Nanobody variants against a bacterial tRNA methyltransferase

The target was a putative bacterial tRNA (cytidine(34)-2'-O)-methyltransferase. Its site consisted mainly of two helical segments and the loops that follow them, and the binder was a nanobody of 121 residues.

Target sequence: MTEIAPLRIALFEPQIPPNTGNIARTSAAFRVPLTLIEPLGFKVDDRSVRRAGLDYWPHVQLSITSNFAEFQAELRPEQRLIGCSRRGGSSLSSFTFQRGDVLLFGREDTGLPEPVREACDSILTIPMPGAADDAGQGGVRSLNLSVACALVTYVAGQKLRLW

Starting nanobody: QVQLQESGGGLVQPGGSLRLSCAASGFINLFLPDYWVRQAPEKGLEWVSTINQLGGRIYYADSVKGRFTVSRDNAKNTLYLQMNSLKPEDAAQYYCAKGKSLWRRLDFNHRGQGTQVTVSS

The predicted pose of the binder on its target:
Amino acid sequence: MTEIAPLRIALFEPQIPPNTGNIARTSAAFRVPLTLIEPLGFKVDDRSVRRAGLDYWPHVQLSITSNFAEFQAELRPEQRLIGCSRRGGSSLSSFTFQRGDVLLFGREDTGLPEPVREACDSILTIPMPGAADDAGQGGVRSLNLSVACALVTYVAGQKLRLW
Amino acid sequence: QVQLQESGGGLVQPGGSLRLSCAASGFINLFLPDYWVRQAPEKGLEWVSTINQLGGRIYYADSVKGRFTVSRDNAKNTLYLQMNSLKPEDAAQYYCAKGKSLWRRLDFNHRGQGTQVTVSS
């Protein structure tokens, strides 16, 4: 029986291949397993990976599930599903992580659908001090998916003393 | 958003059987696992059983293992609890619930109003 990783990244239906590529690099660099929940925005076969020049790909502990329901069925007792969302969650700065946590990130365009959010054990949000309540929608109110993923993963690993 | 309605409770003799049903209506989030929980008079909620949305992962409290069987009919959005070899200790208000995970068993999002199971001594 495989021991449960103390931290895992999961991407819900990632749509933008460069973001997924960057997240895979984060996964390899931090040795945090990565799960992709289909459908995906790019192919992950050997030919596609080699053509994209992703030399770090062999270091990614990767799994792929066909849909969210299949992903849920594979969760183990030690694993909490932590939805990482632009809003509506507990602040990253005060969040208490547990070994076995799975950090779930949503689609680049629409985030995590409400049924998926409801199925998360907790929702986590990165505080955005630079967001202006009076500003229109814009780039200062959120981070690029791959940047957000790296930030949350690093903080979680620090709080769990993985590095 | 989801409404849960339990039925099938009643009075039964020790050693008897009952089958509880839980009909779900409204906006049904099939990603949420289903639970049976129960509450005896002046006691807290006790987890009884959990089943996931696919029906393949099923868990029971030690006190009911071998006697109770949970199942789900996704086409009818109905959860069942077959209770056999009933004991006086099983007498309680039984609730169905939809939760967040297979493992956080009393942290549920939605709960029905319950159905009473009484076991005569």

Every structure and binding outcome described here was computed, and none was measured. Residues are numbered sequentially along each chain, without an antibody numbering scheme.

In the starting model, the nanobody's CDR1 loop lay against target F68 and Q72 on one helix and P115, V116, E118 and A119 on the other. CDR2 reached target A73, while CDR3 met R76, P77, Q79, E118 and D121. Each variant was made from, and compared with, the best design so far, called the working design.

1. The variant with L to P at position 30 was predicted to associate more readily than the starting design. Neither residue at this CDR1 position had a steady contact with the target, so contacts did not explain the gain. Proline restricts the backbone and may have steadied the loop between binder N29 and F31, which both touched the target. The mutation was carried forward.

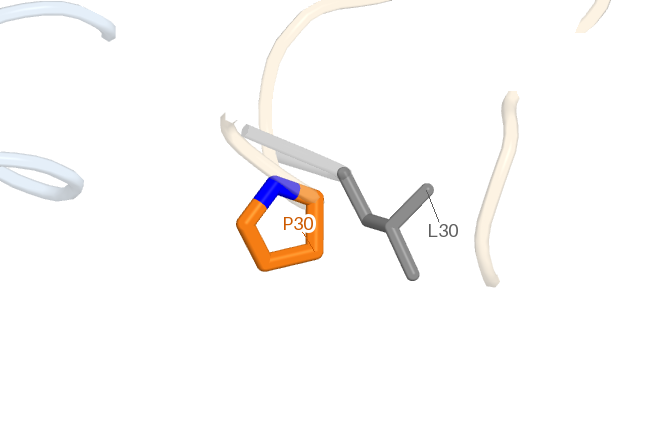
L to P at position 30, with the old side chain gray and the new one orange; target residues, blue in close-ups, are too distant to appear here. These views use one predicted model apiece and draw its polar contacts as dashes; only those that persist from model to model count as bonds in the text.

2. G to N at position 56, together with R to K at position 57, won on predicted affinity against the working design. In CDR2, position 56 had no lasting target contact before or after, and lysine kept arginine's hydrogen bond to the backbone of target A73. Nearby, binder Q53 began to pack against target Q72 and hydrogen bond with it. The benefit may therefore have been indirect, and could not be assigned to either mutation alone. Both were kept.

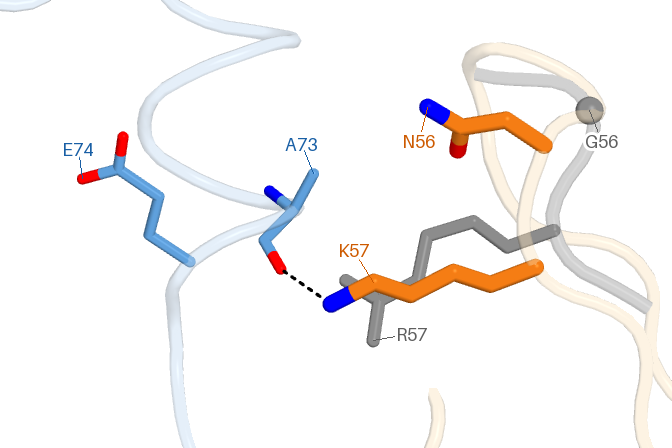
G to N at position 56 and R to K at position 57, with target A73 and E74.

3. For L to K at position 32, modelled binding deteriorated sharply. The CDR1 leucine had rested against target E118 and A119, whereas the variant could not be placed reliably on the target. A nearby glutamate might seem to invite lysine, but the result suggested that this spot needed nonpolar packing and tolerated a partly buried charge poorly. Leucine stayed.

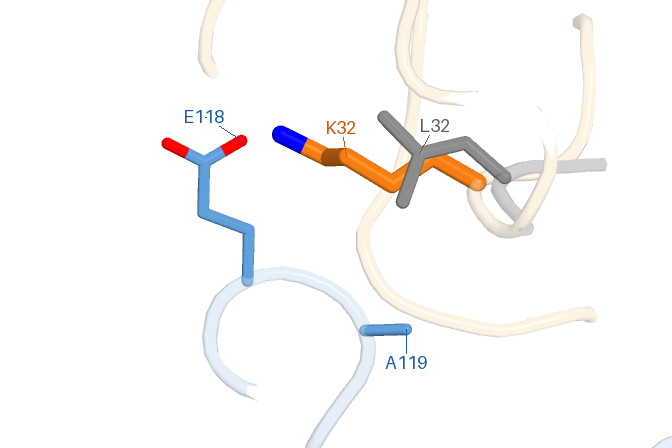
L to K at position 32, with target E118 and A119.

4. F to L at position 31 and Q to N at position 53 gave a binder predicted to be poorer than the working design. Leucine still touched target F68, P115 and V116 and kept the backbone hydrogen bond to Q72. The shorter asparagine retained a hydrogen bond to target Q72 but no longer packed against it, and binder F27 lost its contact with target P115. Two smaller side chains probably made a looser fit, and neither was adopted.

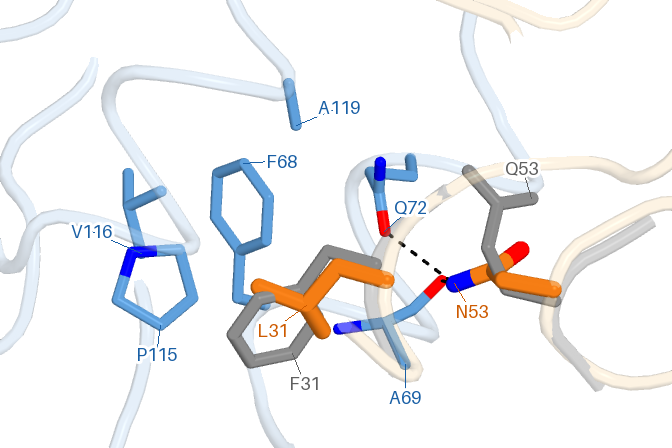
F to L at position 31 and Q to N at position 53, with target F68, Q72, P115 and V116.

5. With N to L at position 52, computed binding came out weaker. The CDR2 asparagine had only grazed target A73, and leucine packed against it. However, neighbouring binder Q53 lost both its hydrogen bond and its packing with target Q72. The new nonpolar contact apparently cost a more useful interaction next door, and the working design stood.

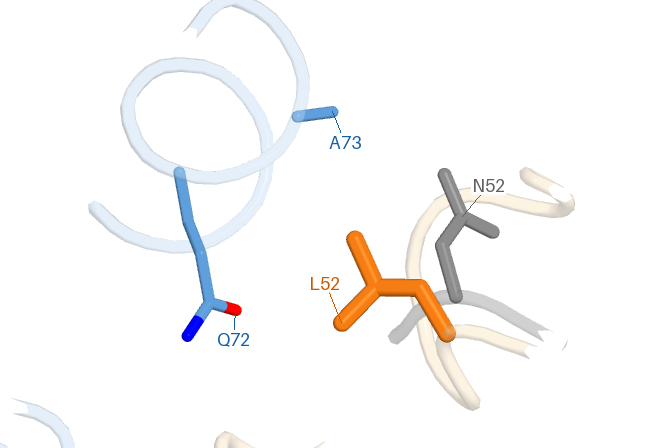
N to L at position 52, with target Q72 and A73.

6. The variant with W to R at position 103 and R to F at position 104 was expected to associate less readily. In CDR3, tryptophan had lain against target R76 and P77; arginine kept the P77 contact but came up against the like charge of target R80. Phenylalanine at 104 gave up the salt bridge and packing with target D121, and binder L54 lost contact with target A69. Either mutation could have contributed, and both were dropped.

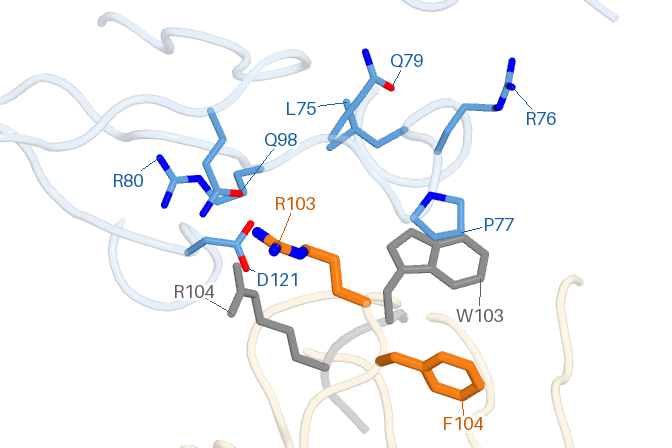
W to R at position 103 and R to F at position 104, with target R76, P77, R80 and D121.

7. N to V at position 29, paired with F to N at position 31, lost heavily on predicted affinity. Binder N29 had hydrogen bonded to target E118 and the backbone of P115, while binder F31 covered target F68, P115 and V116. No dependable bound arrangement emerged for the variant. Valine's side chain cannot make those bonds and asparagine is a poor match for a nonpolar patch, so both were plausible causes. The pair was discarded.

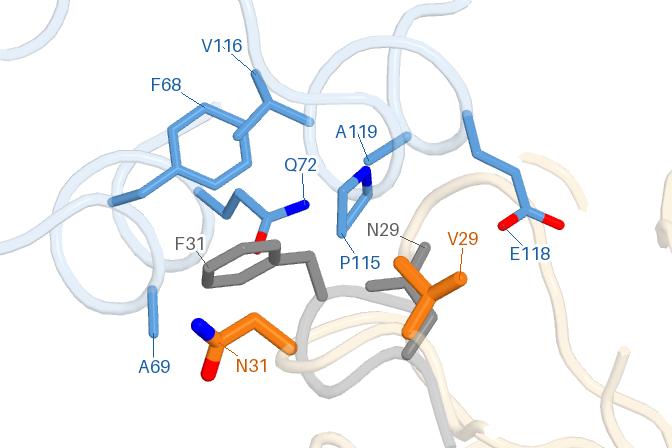
N to V at position 29 and F to N at position 31, overlaid on the earlier design's pose, with target F68, P115, V116 and E118.

8. For L to V at position 54 with H to M at position 110, predicted binding declined. Leucine had reached target A69 and E70, and histidine had hydrogen bonded to target E118; neither replacement held a steady contact. Binder Q53 also let go of target Q72, and binder K57 traded its hydrogen bond to target A73 for packing. A new bond from binder R104 to the backbone of target P77 seemingly did not compensate, and the variant was set aside.

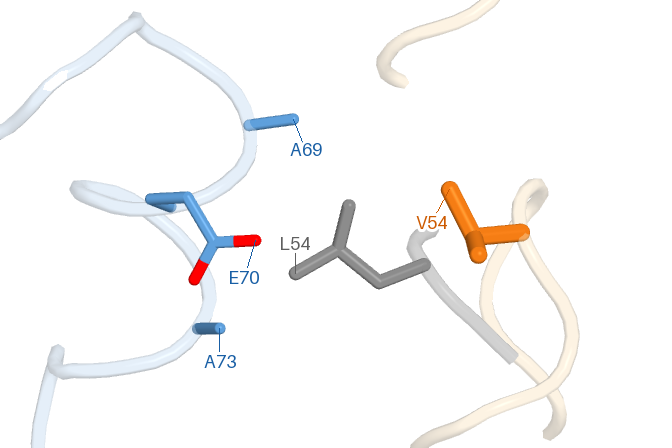
L to V at position 54, with target A69, E70 and A73.

9. N to L at position 29 and F to Q at position 31 made a far poorer binder in the prediction. Its position on the target was too uncertain for contacts to be read. As in variant 7, a nonpolar residue replaced the amide that bonded to target P115 and E118, and an amide replaced the ring on the nonpolar patch. Longer side chains did not appear to rescue this reversal of polarity, and neither was kept.

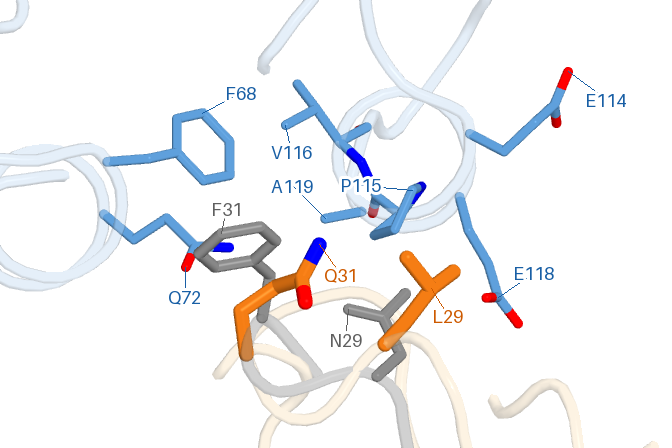
N to L at position 29 and F to Q at position 31, overlaid on the earlier design's pose, with target F68, P115, V116 and E118.

10. With L to Y at position 32 and K to Y at position 100, modelled binding came out much weaker, and no convincing complex formed. Leucine had packed against target E118 and A119, while the CDR3 lysine only brushed the target from E118 to D121. A tyrosine too bulky for position 32 was a reasonable inference, although an effect of position 100 could not be excluded. The working design was unchanged.

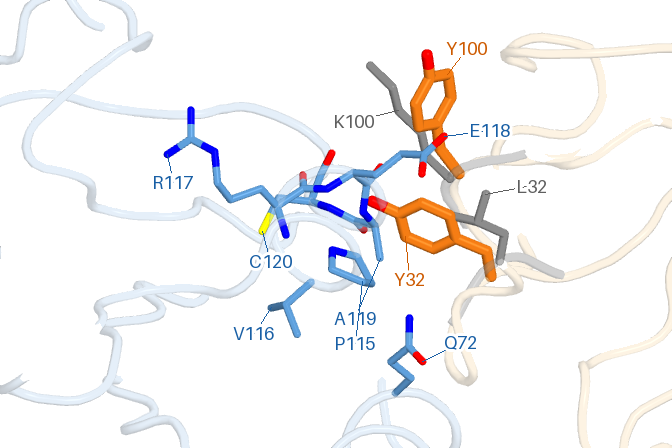
L to Y at position 32 and K to Y at position 100, overlaid on the earlier design's pose, with target E118, A119 and C120.

11. The variant with L to H at position 32 and W to F at position 103 was predicted to associate far less readily. Histidine touched target E118 and hydrogen bonded to its backbone, but lost A119. Phenylalanine lay along target L75, R76 and P77. Binder F27 and Q53 lost their contacts with target P115 and Q72 respectively, although binder K57 gained packing on target A73. Since the ring at 103 remained engaged, position 32 was the likelier, though unproven, cause. Neither mutation was retained.

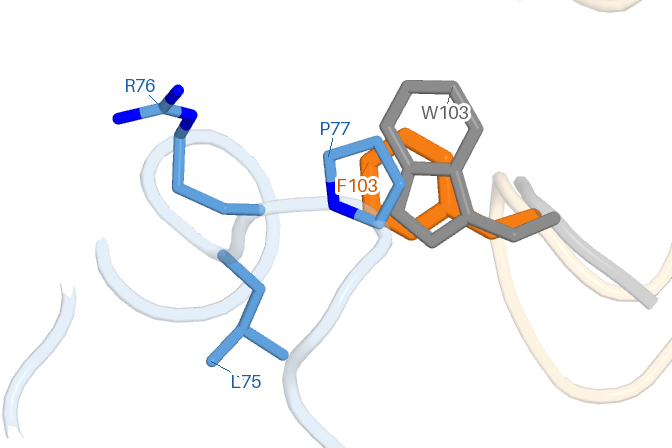
W to F at position 103, with target L75, R76 and P77.

12. F to Y at position 31, combined with H to Y at position 110, won on computed affinity. Y31 preserved the packing on target F68, P115 and V116 and the backbone hydrogen bond to Q72. Y110 kept a hydrogen bond to target E118 and also packed against that residue. This added contact offered a possible explanation, but the mutations were not tried separately. Both entered the working design.

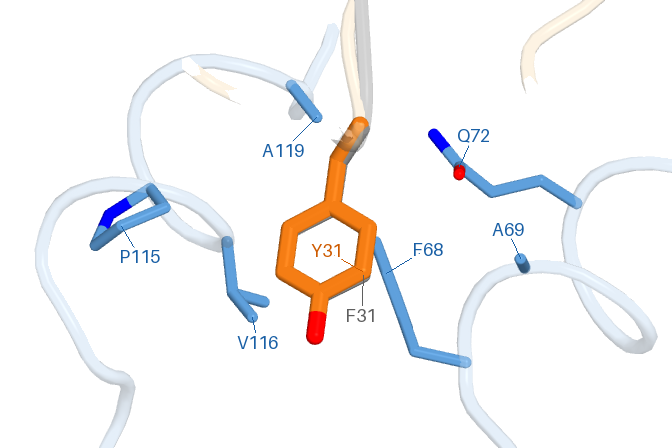
F to Y at position 31, with target F68, Q72, P115 and V116.

13. For N to L at position 52, now made in the updated working design, predicted binding deteriorated. Leucine again settled against target A73, and binder Q53 again lost its hold on target Q72. Binder L54 also parted from target E70, while binder K57 and R104 gained packing on target A73 and D121 respectively. The repetition supported the idea that leucine here disturbed the seating of CDR2. Asparagine remained.

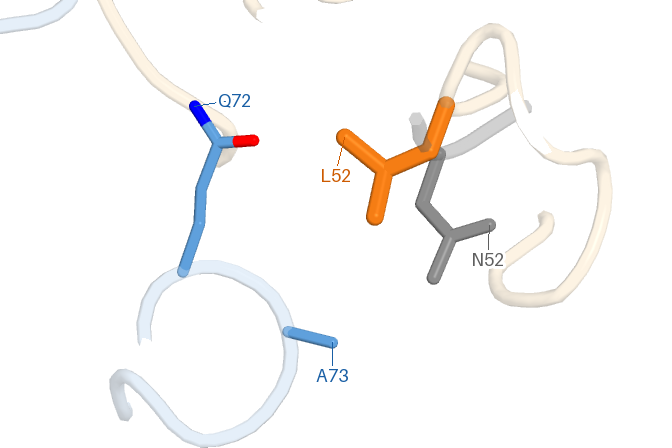
N to L at position 52, beside target Q72 and A73.

14. N to S at position 29 and W to R at position 103 yielded a binder expected to be much poorer. Serine kept the hydrogen bond to the backbone of target P115 and touched E118, but no longer bonded to that glutamate, perhaps being too short. Arginine held only target P77, losing tryptophan's packing on R76 and its hydrogen bond to the backbone of L75. Binder R104 also lost its bond to the backbone of target Q79. The variant was not taken further.

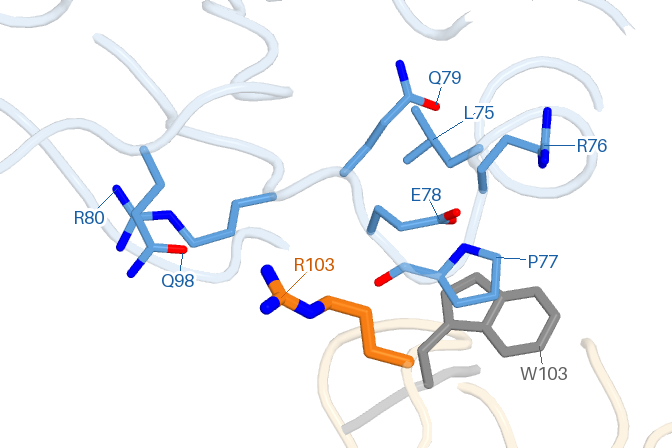
W to R at position 103, with target L75, R76, P77 and Q79.

15. With W to R at position 103 alone, computed binding came out weaker. Arginine left target L75, R76 and P77 and lay against R80, where repulsion was likely. Binder K57 and R104 lost their bonds to the target backbone at A73 and Q79, although binder S101 gained one to target D121. The loss was smaller than in variant 14, which suggested that serine at 29 had carried a cost of its own. Tryptophan stayed.

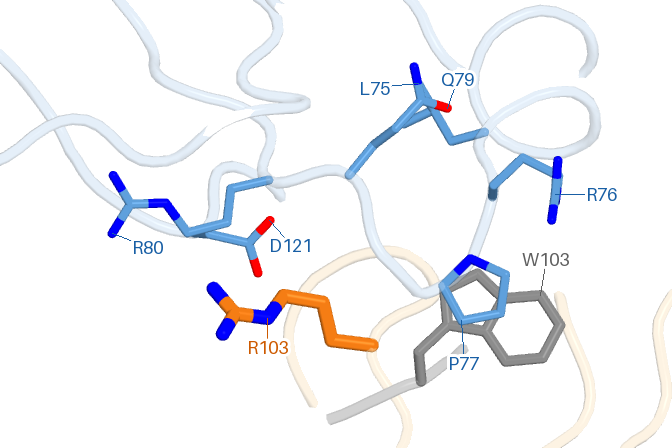
W to R at position 103, with target R76, P77, R80 and D121.

16. The variant with Q to H at position 53 and W to M at position 103 was predicted to associate less readily. Histidine did not maintain glutamine's contacts with target Q72, and methionine touched only target P77, lacking tryptophan's broad ring and hydrogen bond donor. Binder R104 and N109 lost their bonds to the target backbone at Q79 and E118. The interface thus seemed to loosen in both CDR2 and CDR3, and neither mutation was kept.

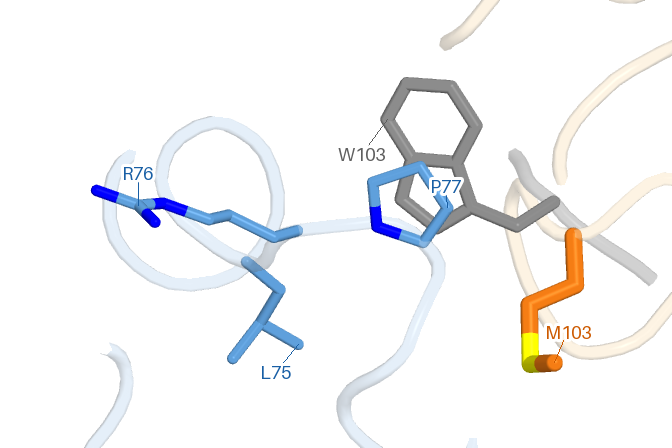
W to M at position 103, with target L75, R76 and P77.

The best design overall was variant 12, which differed from the start by P30, Y31, N56, K57 and Y110. It was predicted to bind far better than the starting nanobody, with moderate confidence in the modelled interface.

Final nanobody: QVQLQESGGGLVQPGGSLRLSCAASGFINPYLPDYWVRQAPEKGLEWVSTINQLGNKIYYADSVKGRFTVSRDNAKNTLYLQMNSLKPEDAAQYYCAKGKSLWRRLDFNYRGQGTQVTVSS

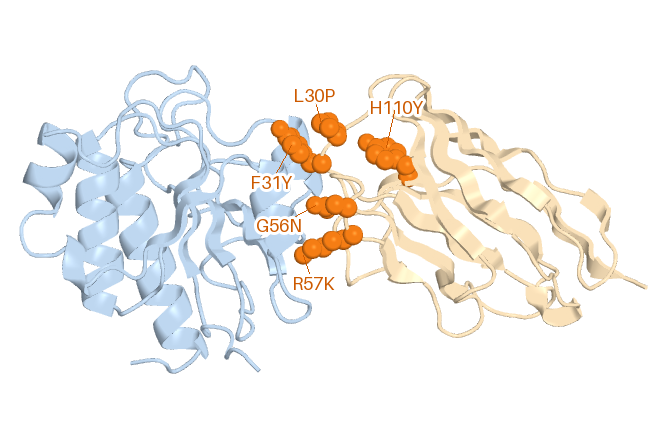
The whole final complex, with the target pale blue, the binder pale orange and the side chains that differ from the start as orange spheres.

Against this target, the predictions favored a CDR1 with asparagine at 29 to hydrogen bond with target P115 and E118, an aromatic ring at 31 over target F68, P115 and V116, and leucine at 32 against target E118 and A119. Proline was preferred to leucine at 30. Every large predicted loss involved a mutation at 29 or 32.

In CDR2 they favored glutamine at 53 against target Q72, leucine at 54 on A69 and E70, and a hydrogen bond donor at 57 for the A73 backbone. In CDR3 they favored tryptophan at 103 along target L75 to P77, arginine at 104 opposite D121, and tyrosine at 110 on E118, though several of these preferences rested on paired mutations. They argued against charged or aromatic replacements at 32, reversed polarity at 29 and 31, leucine at 52, and a positive charge at 103 near target R80.